The target is a VOC domain-containing protein from Novosphingobium.

Target sequence: MDILSGIFHHGTIVDNLEDAMADITCATGVTWSPIRAFDPLRVWTPEGGRGEAWLRVAYSRPGPIRFELVETPKGTPYDVLRTGDNSHIGVWVDNVGDALDLLCAQGWQVLIAGASPRHRYGSMAYIRRENGPVIELVGKEIAPMLEEWWG

Starting minibinder sequence: GMSAQELLEKLIKLLVKAAKKAKDEEAKEIVNRLLNYAVNIYNSAFDEDYDIDEDIKKFKELLKELYKKDGDKEEYEEIMEIFEEFVEEIKKER

Structure prediction before any mutation:
């Protein structure tokens, strides 16, 4: 699998979305997509099974590689992503379940996903190795929707 | 035949095309809600406690609302046909 060919974002969980957007714009000159709310986003974790999270998200403009900022309250299954510097790298894949068949055989572990393994994880999954970065696999089927949103 | 994933991608492309043609912000919002329903159905379909039939009904109601004024009848029928194929494939994969 050529995971690097699909990189499209660096994501960070932040305490205040608008403050982080303003700080990064000040430092770099980027602009932002409209803020999108997921209220709720249904998720799955190995420890807790099906759960819900609430996100406010923005992507920087222009691409091709973008910052993603995620504001989310503590106390949801999304807390599994509060590790290291709260960041991840997002990668397009042709199929999340197929990618995870290969990557889990190589020791990657799922932190949180759109659905359970029985149901092929859905449209996204966050993974890591013990000493590696957090990677978000995003199914290419939703790319047209995301691209329309962030412009 | 196409998988549920392939049908979802095709459905999303049709809905994005509809969003680009939308005449006002109300129509764009309806399309965004349709997109959210489609993705949520795909990701939640395999939950034992998920009422997929309610979200299918809501998708169809919103699609009819989007096109009830002088909308493109052929576009409506194409989206509805792909959505029904998508739902049929989802139910077979469960």
């Amino acid at each position: 699998m050529d995971i690097l060919s699909g990189i499209f974002h660096h994501g960070t969980i932040v305490d205040n979305l608008e403050d982080a957007m303003a700080d990064i714009t000040c430092a770099t000159g980027v602009t932002w997509s409209p803020i999108r709310a997921f209220d709720p986003l249904r998720v799955w974790t190995p420890e807790g099974g099906r759960g819900e999270a609430w996100l406010r998200v923005a992507y920087s403009r222009p691409g091709p590689i973008r910052f993603e900022l995620v504001e989310t309250p503590k106390g949801t299954p999304y807390d599994v992503l509060r590790t290291g510097d709260n960041s991840h790298i997002g990668v397009w894949v042709d199929n999340v379940g197929d990618a995870l068949d290969l990557l889990c055989a190589q020791g990657w572990q799922v932190l949180i996903a759109g659905a359970s393994p029985r149901h092929r994880y859905g449209s996204m999954a966050y993974i890591r190795r013990e000493n590696g970065p957090v990677i978000e696999l995003v199914g290419k089927e939703i790319a047209p929707m995301l691209e329309e949103w962030w412009g | 035949g196409m998988s549920a994933q392939e049908l979802l991608e095709k459905l999303i492309k049709l809905l994005v095309k509809a969003a680009k043609k939308a005449k006002d912000e109300e129509a764009k919002e309806i399309v965004n809600r349709l997109l959210n329903y489609a993705v949520n159905i795909y990701n939640s379909a395999f939950d034992e406690d998920y009422d997929i039939d309610e979200d299918i009904k809501k998708f169809k109601e919103l699609l009819k609302e989007l096109y009830k004024k002088d909308g493109d009848k052929e576009e409506y029928e194409e989206i509805m046909e792909i959505f029904e194929e998508f739902v049929e494939e989802i139910k077979k994969e469960r």

All structures and outcomes here are computed predictions, with no experiment behind them.

Is the binder predicted to be worse after Y50V than the starting design? Yes, so the starting design remains the running best. In a binder loop, Y50 has no steady partner, whereas valine rests against target R50. However, the binder's N43 and F46 lose their backbone hydrogen bonds to target R50 and H119, which may outweigh the new contact.

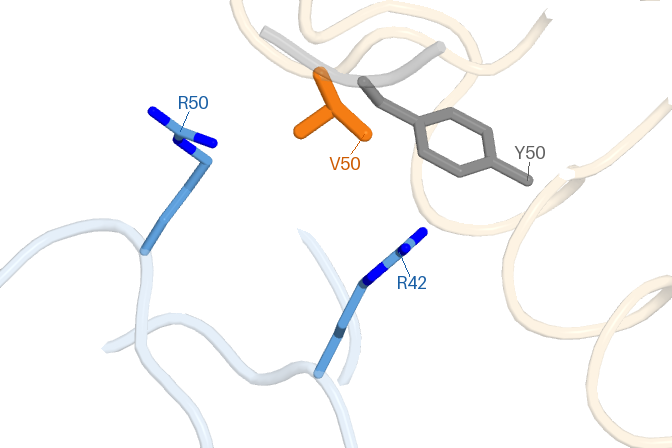
Y50V near target R42 and R50, with the old side chain gray, the new one orange and target residues blue. The close-ups each come from a single predicted structure, whose polar contacts are dashed; the text counts only contacts that most of the models share.

In predicted binding, is E9T+L35F an improvement or a regression? A regression. On binder helix 2, phenylalanine extends the contact from target M145 to I142 and L146, but on helix 1, threonine only grazes target E141, which E9 lay against. This candidate cannot tell us which mutation is responsible.

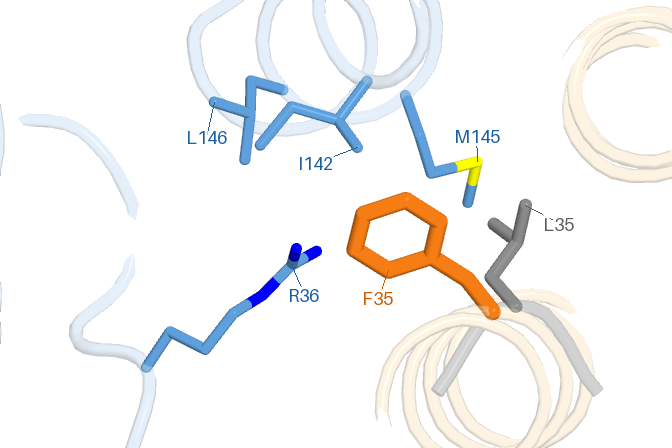
L35F beside target R36, I142, M145 and L146.

Should you prioritize V16K+Y42R when choosing binders to make? No, predicted binding falls sharply. Binder V16, on helix 1, sits against target P144 and E148, and binder Y42, on helix 2, against target G122. The candidate has no reliable placement on the target. Long, charged side chains may fit these spots poorly, though neither mutation is tested alone.

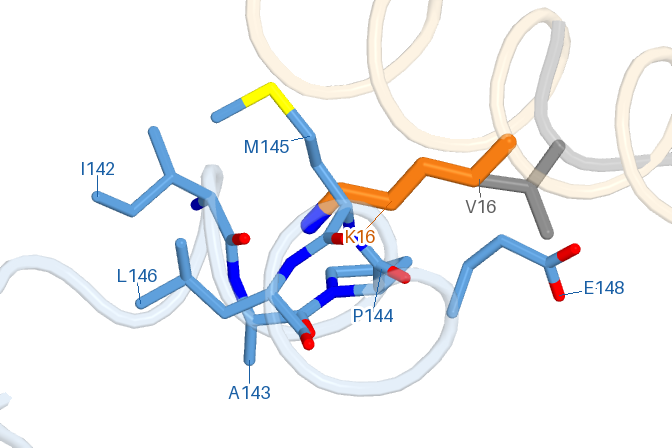
V16K laid onto the earlier design's pose, near target P144, M145 and E148.

Is modelled binding worse or better with Q5G? Far worse. Binder Q5, early in helix 1, hydrogen-bonds to target N95, E141 and the backbone of D94. With glycine, no convincing complex emerges. Removing the side chain forfeits those bonds, and glycine's flexibility may also loosen the helix.

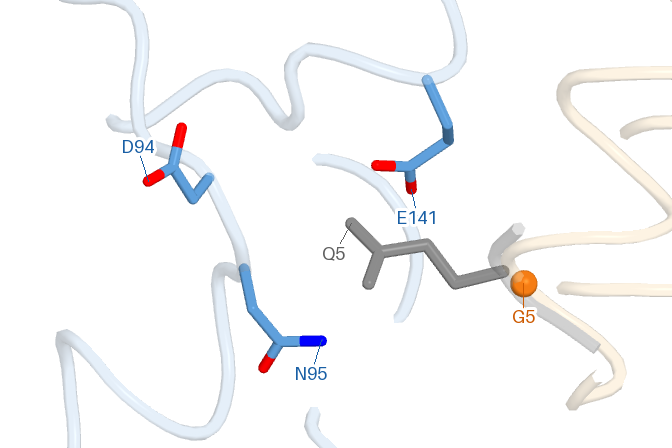
Q5G with target D94, N95 and E141.

Would L8F+F46M be expected to bind more weakly than the running best, or more strongly? Much more weakly. Binder L8, on helix 1, touches target E141, while binder F46, in the loop, meets target H119 through packing and a backbone hydrogen bond. The candidate's position is too uncertain to show whether added bulk or the lost ring matters more.

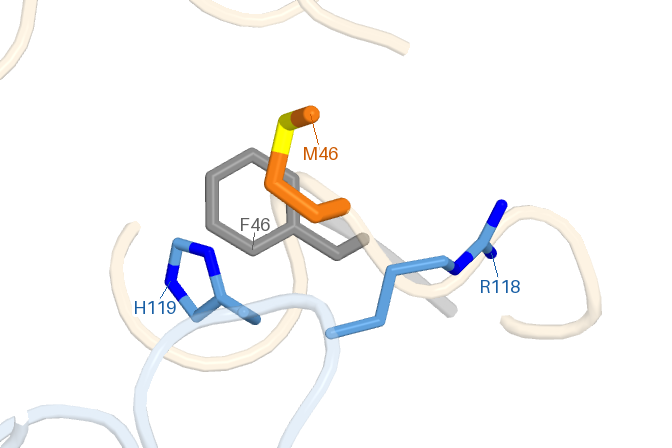
F46M near target R118 and H119.

How should L35Q rank against the running best in predicted binding? Level with it, and the mutation is not kept. Glutamine preserves leucine's contact with target M145 and adds a hydrogen bond to target R36. This position apparently tolerates a polar side chain without profiting from it.

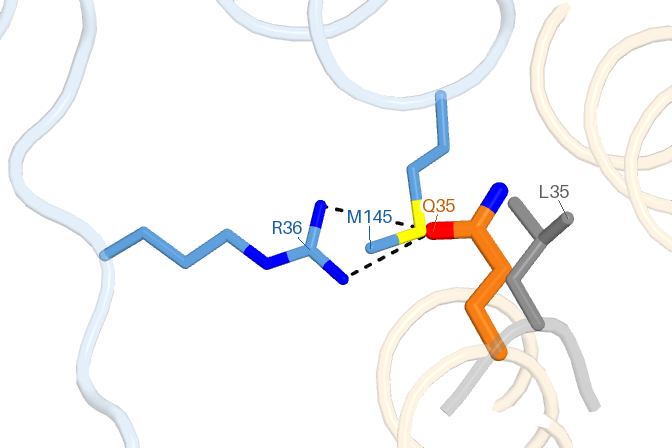
L35Q with target R36 and M145.

Does V16A+N32F make for a worse binder in the predictions? No, a better one, and it becomes the running best. On binder helix 2, N32 has no lasting contact, but phenylalanine nestles against target R36, F38 and W149, a plausible home for an aromatic ring. Binder A16 keeps target P144 and trades E148 for M145.

The binder also shifts: its E25 forms a salt bridge with target R36, its V31 reaches target M145, and its Q5 lets go of target D94 and N95. The gain belongs to the pair of mutations, since neither is isolated.

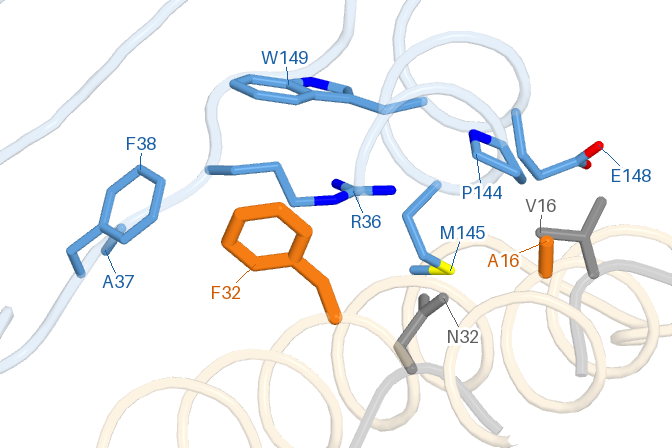
V16A+N32F among target R36, F38, P144, M145, E148 and W149.

Is A19Y an improvement or a regression in computed binding? An improvement, and it is carried forward. Alanine on binder helix 1 touches only target E148. Tyrosine spans target R36, M145, E148 and W149 and hydrogen-bonds to R36, while binder F32 gains contact with target M145. The ring probably fills open space on this patch, with its hydroxyl suiting the polar edge.

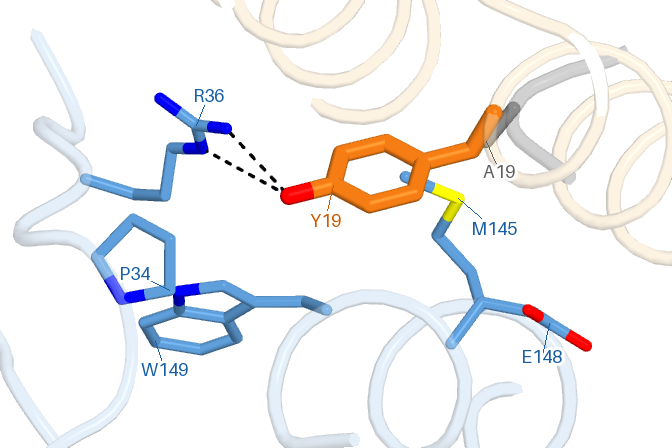
A19Y with target P34, R36, M145, E148 and W149.

Does K20R deserve priority among binders to make? Not particularly; predicted binding is about the same, and the running best stays. Lysine on binder helix 1 already leans on target E148, and arginine adds a salt bridge to it. Competition from water may limit what that charge pair is worth.

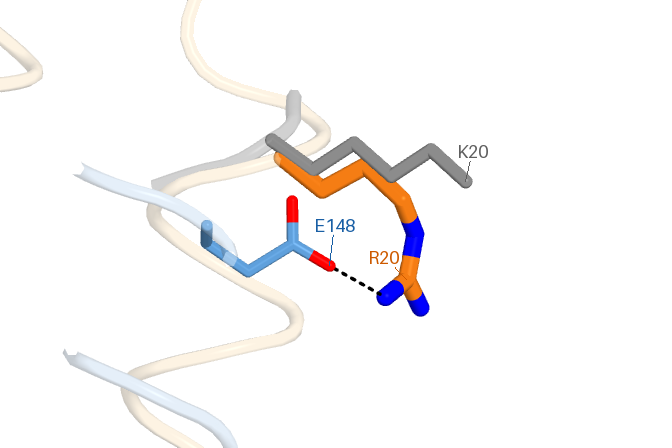
K20R beside target E148.

Is predicted binding worse or better with K20R+K28E? Neither, so both are left behind. Binder R20 again pairs with target E148. On helix 2, binder K28 only brushes target R36, whereas glutamate forms a salt bridge with it. The charges are complementary, but contacts elsewhere come and go, and no net benefit appears.

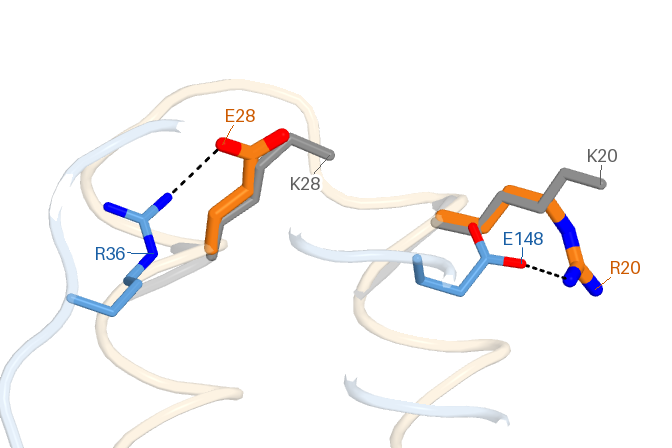
K20R+K28E with target R36 and E148.

Would S44N be predicted to bind more weakly or more strongly? More weakly, so serine stays. On binder helix 2, S44 both touches and hydrogen-bonds to target R42, and asparagine keeps only the touch. Binder D47 also loses its salt bridge to that arginine, although binder D55 gains one. The larger side chain seems to disturb a closely fitted polar network.

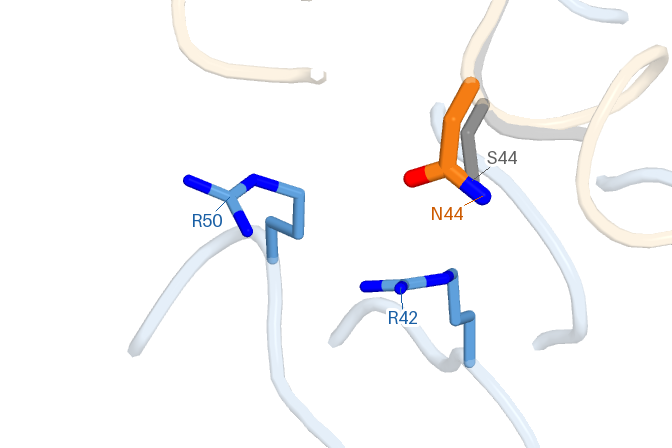
S44N near target R42 and R50.

Where does Y50V rank in modelled binding when made on the present running best? About level, and it is not adopted. Binder Y50 now lies against target R42, and valine exchanges that for target R50. The same mutation hurt the starting design, which suggests that its effect depends on the surrounding interface.

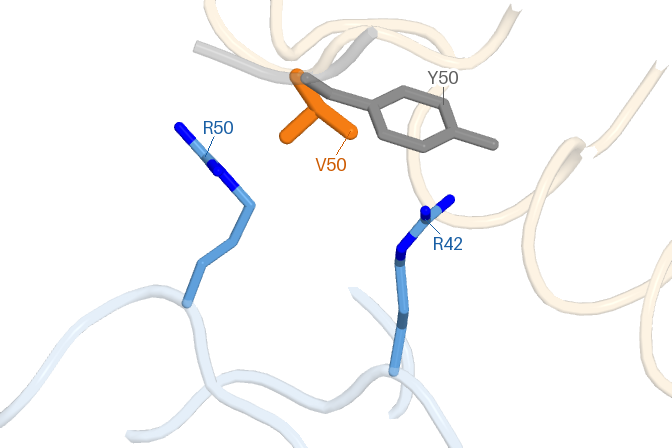
Y50V with target R42 and R50.

Is the binder expected to be worse after Y37F? No, about the same, and the running best is unchanged. Tyrosine on binder helix 2 makes no consistent contact, and phenylalanine merely skims target D39 and P40. The hydroxyl appears to matter little here.

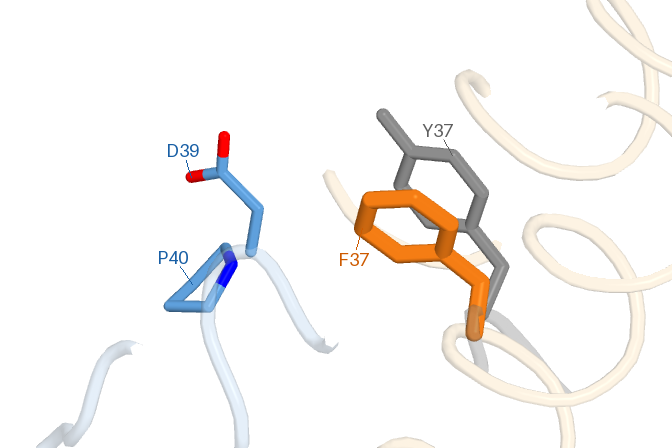
Y37F near target D39 and P40.

For predicted binding, is L7Y+K20R a step forward or back? Neither; it performs on par and is set aside. Position 7 on binder helix 1 does not engage the target steadily as leucine or tyrosine, and the salt bridge from binder R20 to target E148 again brings no evident gain.

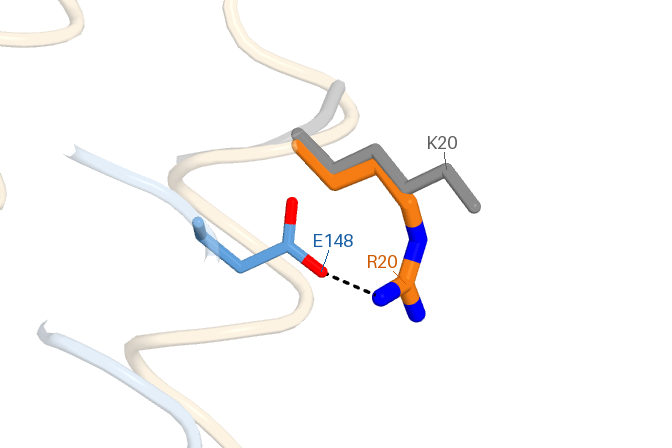
K20R next to target E148.

Should N43L move up your list of binders to make? No, its predicted binding drops steeply. N43, on binder helix 2, sits against target G114 and A115 and makes a backbone hydrogen bond to target R50. Leucine keeps the packing and adds target G122, but that bond disappears, as does the one from binder N40 to the backbone of target R42. A bulkier, nonpolar side chain may seat this part of the helix less well.

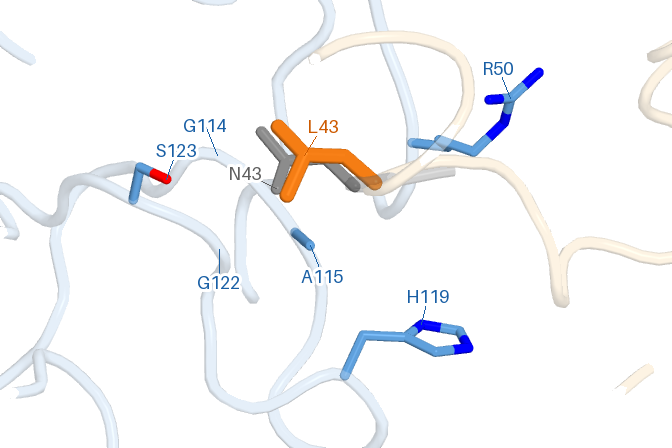
N43L among target R50, G114, A115 and G122.

Is computed binding worse or better with E9L? Worse, so glutamate stays. Binder E9 lies against target E141 despite their like charges, and leucine keeps the contact without the repulsion. The local contacts do not explain the decline, though farther away binder N43 and S44 lose hydrogen bonds to target R50 and R42.

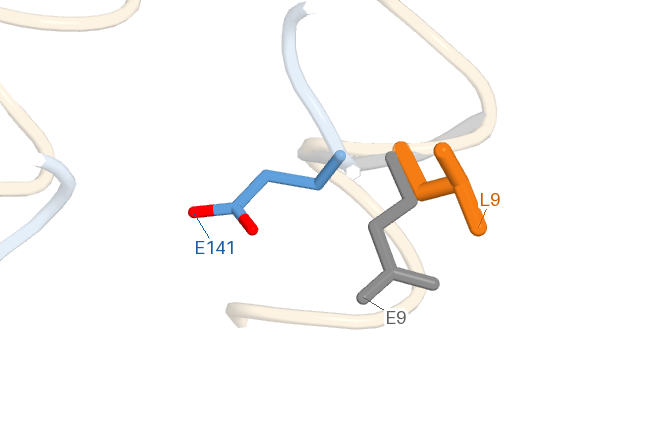
E9L beside target E141.

The best design overall carries V16A+A19Y+N32F. It has a confidently modelled interface and is predicted to bind far better than the start.

Final sequence: GMSAQELLEKLIKLLAKAYKKAKDEEAKEIVFRLLNYAVNIYNSAFDEDYDIDEDIKKFKELLKELYKKDGDKEEYEEIMEIFEEFVEEIKKER

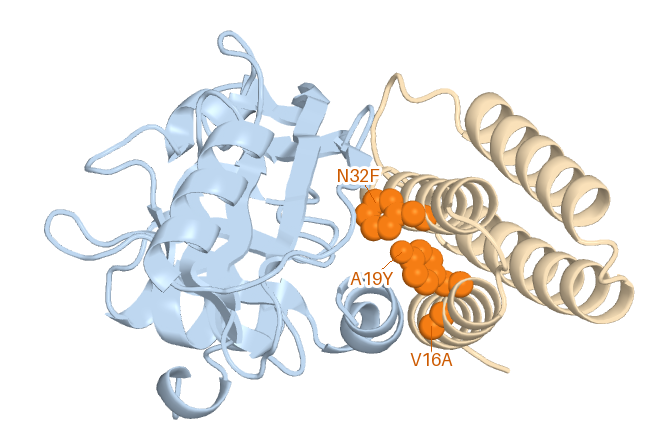
The final complex, with the target pale blue, the binder pale orange and the side chains of V16A+A19Y+N32F as orange spheres.

The predictions favor a binder that covers the target's R36, F38, M145 and W149 with aromatic rings: tyrosine at binder position 19 and phenylalanine at 32, the latter alongside a small alanine at 16. Nonpolar binder residues I12, V31 and L35 extend that cover over target I142 and M145, though glutamine is tolerated at 35. Around target R42 and R50, they favor polar partners, namely binder N40, N43, a compact S44 and an acidic D47, while binder Y42 and F46 rest against target H119.

They disfavor leucine at binder positions 43 and 9, asparagine at 44 and, at least in the starting design, Q5G and the pairs V16K+Y42R, L8F+F46M and E9T+L35F. Extra salt bridges from binder positions 20 and 28 bring no predicted advantage.